# Nanobody substitutions against a GntR family transcriptional regulator

The target is a GntR family transcriptional regulator from Bacillota.

Target sequence: MNIFLSNLSGKSLYEQIYEQIKQQILEGTLSAGAALPTIRGLAKDLKISVITTARAYSDLERDGFIYSVVGKGSFVSERNQEFVSRQNRSEMRENIQKAVQIARRMNMTRQDFREFVEEVAEGEQWKD

Starting nanobody, numbered sequentially along the chain: QVQLQESGGGLVQAGGSLRLSCTASGRGFSTYSIGWFRQAPGKDREFVAAISTDGRYTDNAGSVKGRFTISRDNAKNTVYLQMNSLKPEDTAVYYCAAIKNGYEFVVENVDYWGQGTQVTVSS

All structures and binding outcomes here are computed predictions, not assay results.

## The CDR2 and CDR3 loops

The first candidate substitutes T to F at position 58 in CDR2 and Y to N at position 103 in CDR3. Binder T58 grazes target R40 and V50, while Y103 rests against target S12 and Y14. Relative to the starting design, the pair strengthens the predicted interaction and is carried forward in the new incumbent. F58 additionally brushes target I51, and N103 lies loosely by target S12, Y14 and T52. These light contacts do not explain the gain.

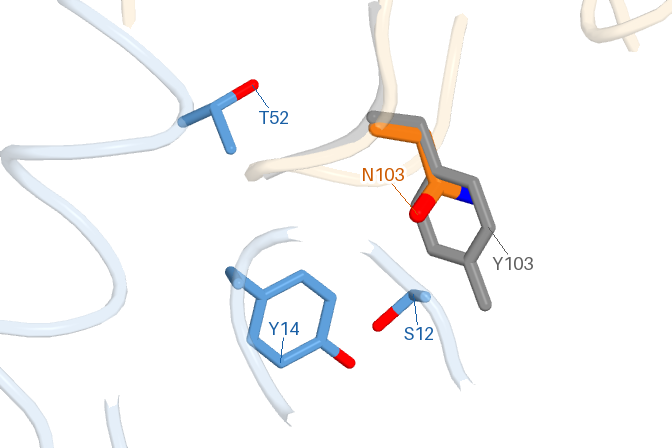
Y to N at position 103 near target S12, Y14 and T52, with the old side chain gray, the new one orange and target residues blue. Each close-up shows one of several predicted models, with close polar atoms joined by dashes; a bond that most other predictions lack is treated as absent in the text.

The next candidate combines S to N at position 52, R to Q at 56, G to H at 102 and N to E at 103. Binder S52 sits against target I51, R56 skims target R40, the G102 backbone hydrogen-bonds to target T52, and N103 makes only light contacts. With these substitutions, predicted affinity falls sharply, and no reliable pose emerges. Crowding at the small residues 52 and 102 is one possible cause.

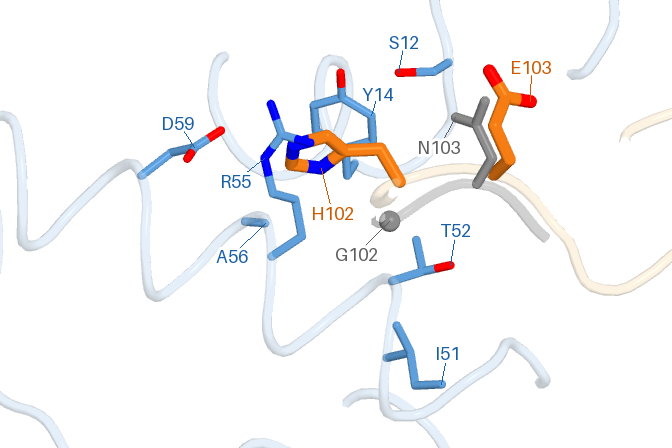
G to H at 102 and N to E at 103, overlaid on the incumbent's pose near target Y14, T52 and R55.

E to Q at position 104 alters a CDR3 residue that packs against target L13 and hydrogen-bonds to target T52. Computationally, this binder compares very unfavorably with the incumbent and cannot be placed with confidence. Glutamine keeps the length but drops the charge, so the polar contacts here may be delicately balanced in this background.

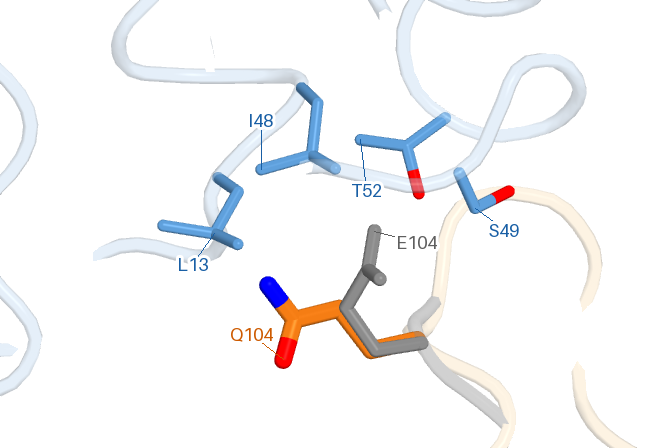
E to Q at 104, overlaid on the incumbent's pose near target L13, I48, S49 and T52.

Another candidate carries F to Y at position 58, N to F at 101, G to R at 102 and N to S at 103. Binder F58 and N103 touch the target lightly, while the backbones of N101 and G102 hydrogen-bond to target R55 and T52, respectively. The predicted interaction is much weaker, and the pose is uncertain. The added bulk may prevent a close approach by the CDR3 backbone.

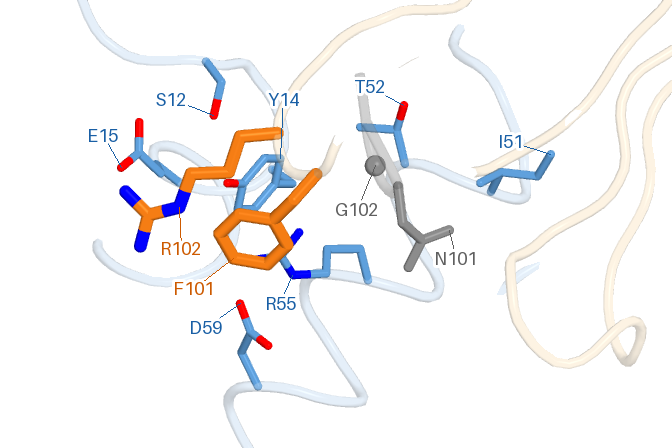
G to R at 102 and N to F at 101, overlaid on the incumbent's pose near target Y14, T52 and R55.

I to V at position 51 and S to I at 52 come with N to S at 101 and E to W at 104. The original CDR2 residues both touch target I51, N101 bonds to target R55, and E104 meets target L13 and T52. Modelled affinity drops steeply, with no dependable pose. Tryptophan cannot accept hydrogen bonds as glutamate does, which may contribute.

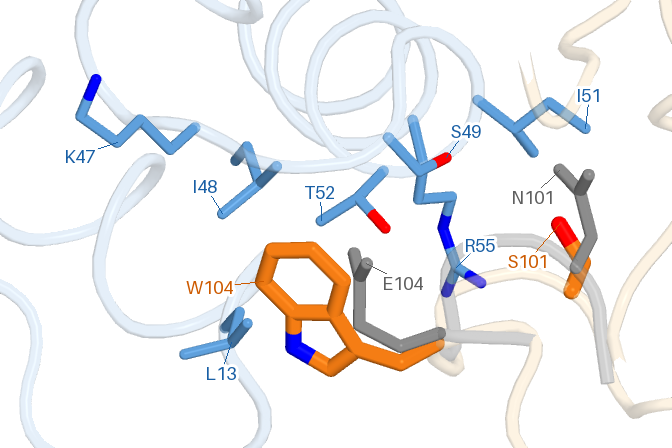
E to W at 104 and N to S at 101, overlaid on the incumbent's pose near target L13, T52 and R55.

## CDR2 positions 52 to 57, with CDR3 partners

R to D at position 56 reverses the charge of a residue that just reaches target R40. In the computation, this binder fares worse than the incumbent. D56 still only grazes R40, while binder D59 loses its packing against target V50 and its hydrogen bond to the target I51 backbone. The expected charge attraction seems not to pay off, perhaps because the loop shifts.

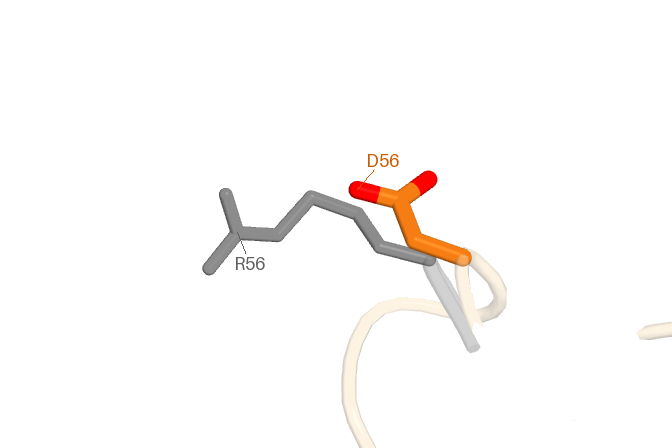
R to D at 56, with no target residue close enough to be drawn.

The following candidate has S to D at position 52, Y to F at 57, N to L at 103 and E to M at 104. Binder Y57 lies on target I39, V50 and A54; S52 meets target I51, N103 brushes target Y14, and E104 bonds to target T52. Together they greatly weaken the predicted interaction and leave the pose unresolved. A charge beside hydrophobic I51 and lost polarity at 104 are both plausible liabilities.

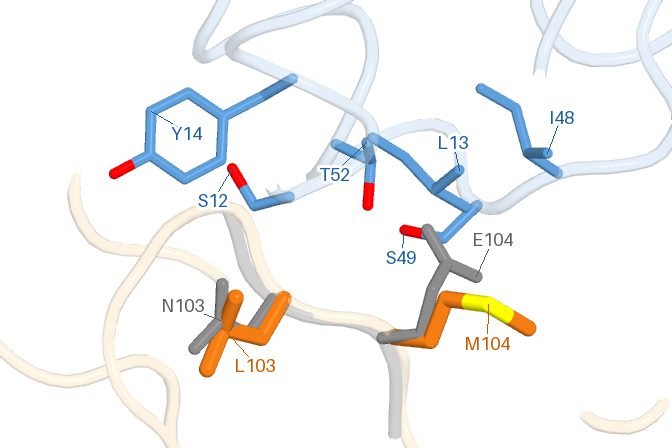
E to M at 104 and N to L at 103, overlaid on the incumbent's pose near target L13, Y14 and T52.

Y to F at position 57 alone removes the hydroxyl from the ring covering target I39, V50 and A54. Predicted affinity holds about level, and the incumbent stays. F57 packs against the same residues, suggesting that this nonpolar patch on the target's helices needs the ring rather than the hydroxyl.

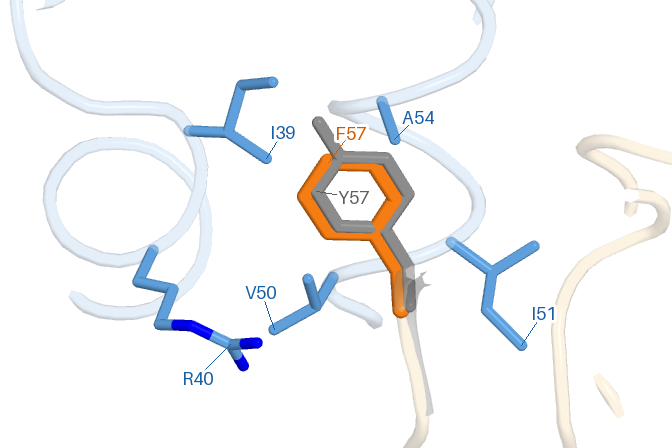
Y to F at 57 beside target I39, R40, V50, I51 and A54.

## CDR3 and neighboring loops

S to I at position 33 in CDR1 accompanies K to E at 100, N to D at 101 and E to M at 104. Binder S33 skims target I51 and K100 has no consistent contact, whereas N101 and E104 bond to target R55 and T52. Computed binding is far less favorable than the incumbent's, without a trustworthy pose. Redistributed charge across CDR3 may be involved.

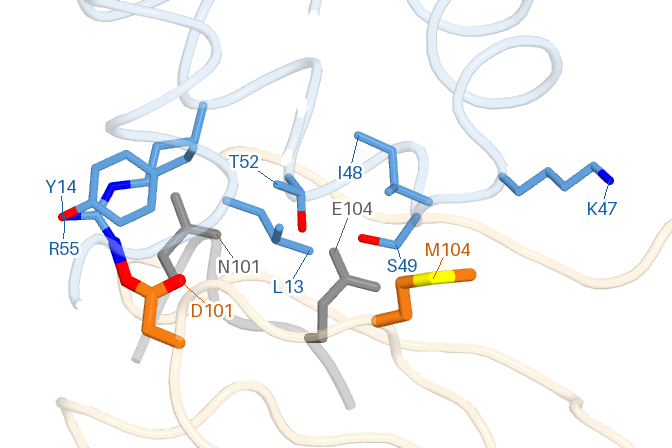
E to M at 104 and N to D at 101 near target L13, S49, T52 and R55.

A simpler candidate keeps only N to D at position 101 and E to M at 104, again at the contacts with target R55, L13 and T52. The predicted interaction is again much weaker and the placement unreliable, so this pair suffices for the loss. Methionine is a poor substitute for a hydrogen-bond acceptor, although D101 may share the blame.

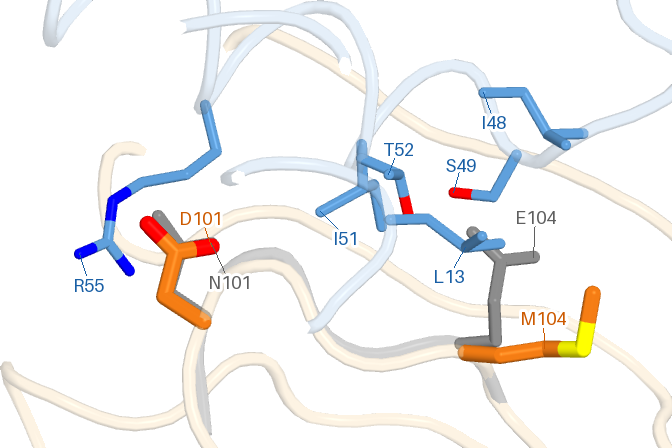
E to M at 104 and N to D at 101, overlaid on the incumbent's pose near target L13, T52 and R55.

F to M at position 58 replaces a ring that brushes target R40, V50 and I51. Modelled affinity is essentially unchanged, and F58 is retained. M58 still skims R40 and V50, consistent with a peripheral position that does not need an aromatic residue.

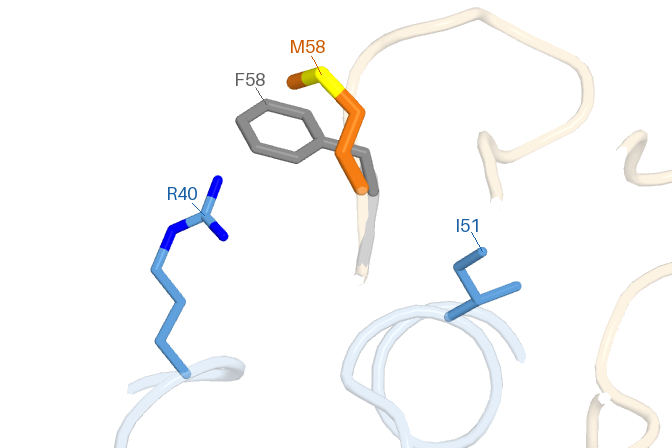
F to M at 58 near target R40 and I51.

The next set is S to T at position 52, D to M at 59, N to P at 103 and E to D at 104. Binder D59 packs against target S49 and V50 and hydrogen-bonds to the backbone of target V50 and I51. S52 contacts target I51, N103 brushes target Y14, and E104 bonds to target T52. Computationally, this binder falls far below the incumbent and has no settled pose. M59 gives up the carboxylate and D104 shortens its reach, either of which could matter.

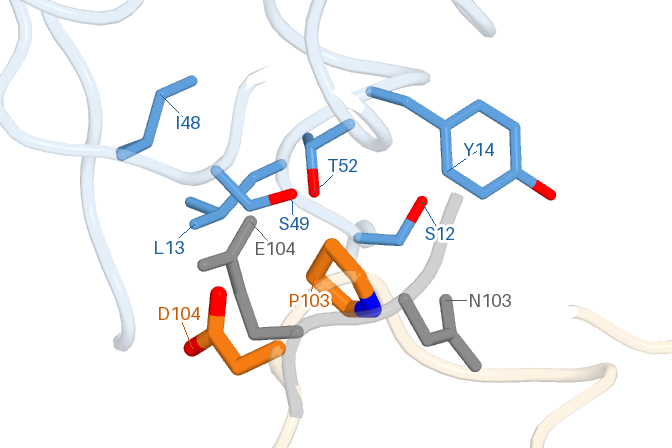
E to D at 104 and N to P at 103, overlaid on the incumbent's pose near target L13, S49 and T52.

Within CDR3, N to D at position 101, G to Q at 102, N to W at 103 and F to H at 105 come together. The old residues supply backbone bonds to target R55 and T52 and glancing contacts with target Y14 and I51. The predicted interaction weakens greatly, and no convincing pose is found. Each replacement of G102 accompanies such a loss, hinting that space or flexibility matters there, though none is tested alone.

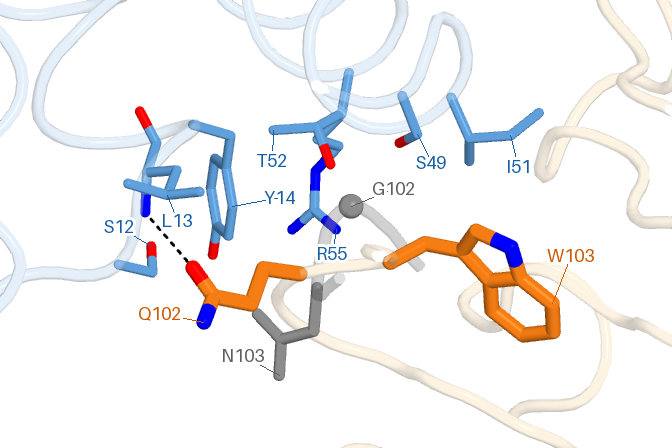
N to W at 103 and G to Q at 102 near target Y14, T52 and R55.

## CDR2 against target I39 and V50 to A54

Y to V at position 57 shrinks the side chain lying across target I39, V50 and A54. Predicted affinity falls a long way, and the pose becomes uncertain. Since phenylalanine is tolerated, valine is probably too short to cover the patch, despite being hydrophobic.

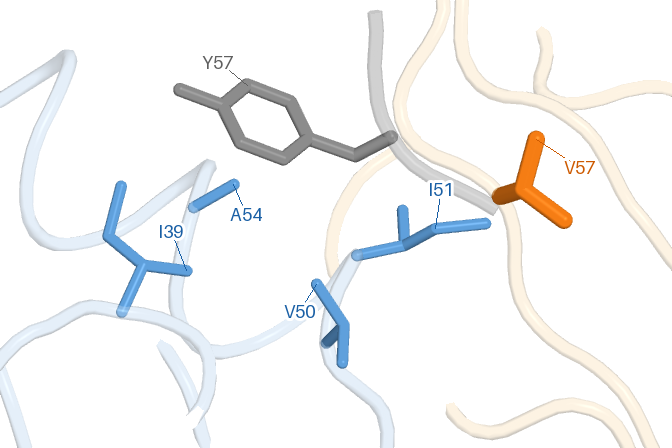
Y to V at 57, overlaid on the incumbent's pose near target I39, V50, I51 and A54.

A to P at position 50 and S to T at 52 alter small residues that respectively graze and press against target I51. The computed result is far poorer than the incumbent's, with no secure placement. Proline may distort the binder's strand, or threonine may crowd target I51.

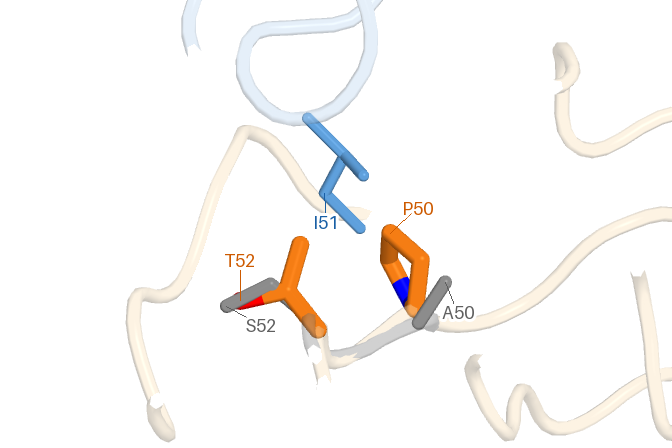
S to T at 52 and A to P at 50, overlaid on the incumbent's pose near target I51.

## Around target I48 to R55

F to P at position 105 replaces a CDR3 ring that only just touches target I51. The predicted interaction is stronger, and this candidate becomes the incumbent. P105 packs against target S49, and binder E104 gains packing against target I48 and S49, although binder D59 loses its bond to the target I51 backbone. Proline may hold CDR3 in a shape that seats residue 104 better.

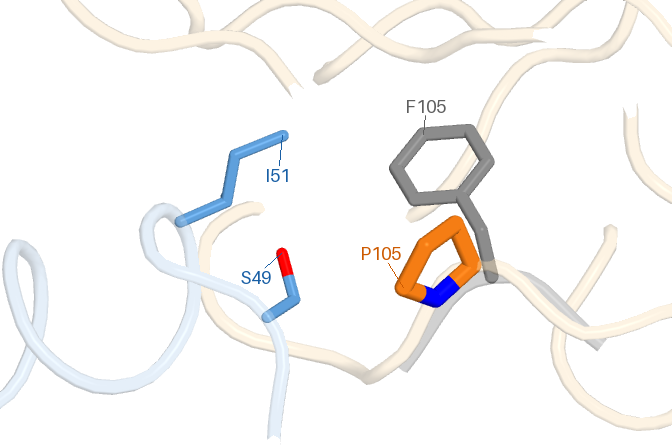
F to P at 105 near target S49 and I51.

S to D at position 33 is combined with Y to W at 57, N to H at 101 and E to Q at 104. Binder S33 grazes target I51, Y57 now covers target I39 and A54, and the N101 backbone bonds to target R55. E104 packs against target L13, I48 and S49 and hydrogen-bonds to T52 and the S49 backbone. Predicted affinity rises, and all these substitutions are kept.

W57 spreads over target I39, R40, V50, I51 and A54, while H101 adds packing against target R55 to its backbone bond. D33 remains marginal, and Q104 preserves the glutamate's contacts. Broader packing may explain the gain, but no substitution can be credited individually. Q104, highly unfavorable alone in the earlier background, is accommodated here, so the charge is not indispensable.

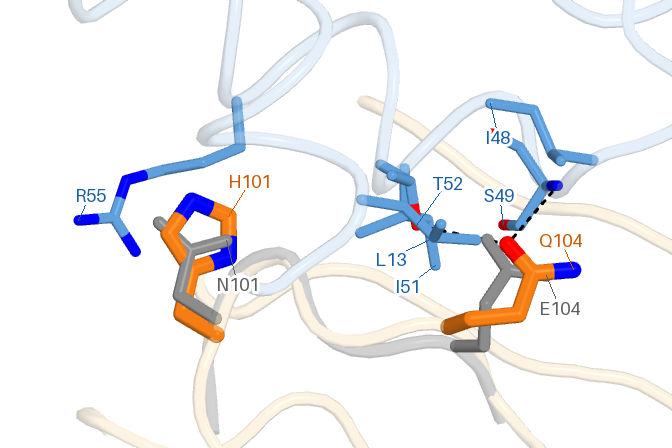
E to Q at 104 and N to H at 101 near target L13, I48, S49, T52 and R55.

## The interface as a whole

This last candidate is the best overall, with a confidently modelled interface and far better predicted binding than the start. It carries D33, W57, F58, H101, N103, Q104 and P105.

Final sequence: QVQLQESGGGLVQAGGSLRLSCTASGRGFSTYDIGWFRQAPGKDREFVAAISTDGRWFDNAGSVKGRFTISRDNAKNTVYLQMNSLKPEDTAVYYCAAIKHGNQPVVENVDYWGQGTQVTVSS

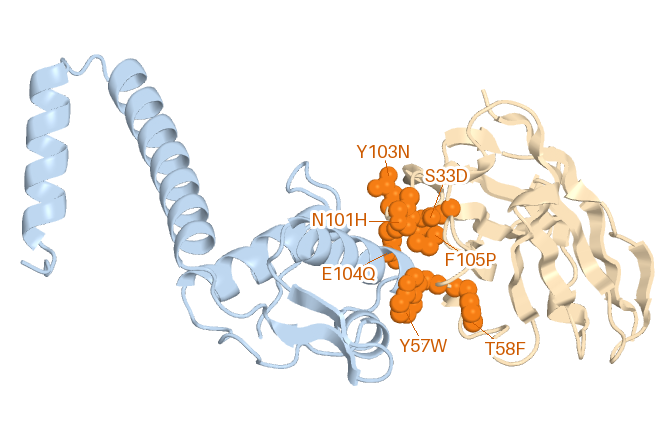
The final complex, with the target pale blue, the binder pale orange and side chains that differ from the start as orange spheres.

The predictions favor a large aromatic residue at binder position 57, covering the patch around target I39, V50 and A54. At 104 they favor a long polar side chain that packs by target L13 and I48 and hydrogen-bonds to S49 and T52: glutamate, or glutamine in the final context. Proline at 105 appears to support this arrangement. The backbones at 101 and 102 should stay within bonding reach of target R55 and T52, with histidine at 101 offering extra packing. Binder S52, D59 and G102 are best retained, although they are only ever replaced alongside other residues. Position 58 accepts phenylalanine or methionine.

The predictions disfavor valine at 57 and aspartate at 56. With less certainty, they also argue against larger residues at 52 or 102 and shorter or nonpolar ones at 104.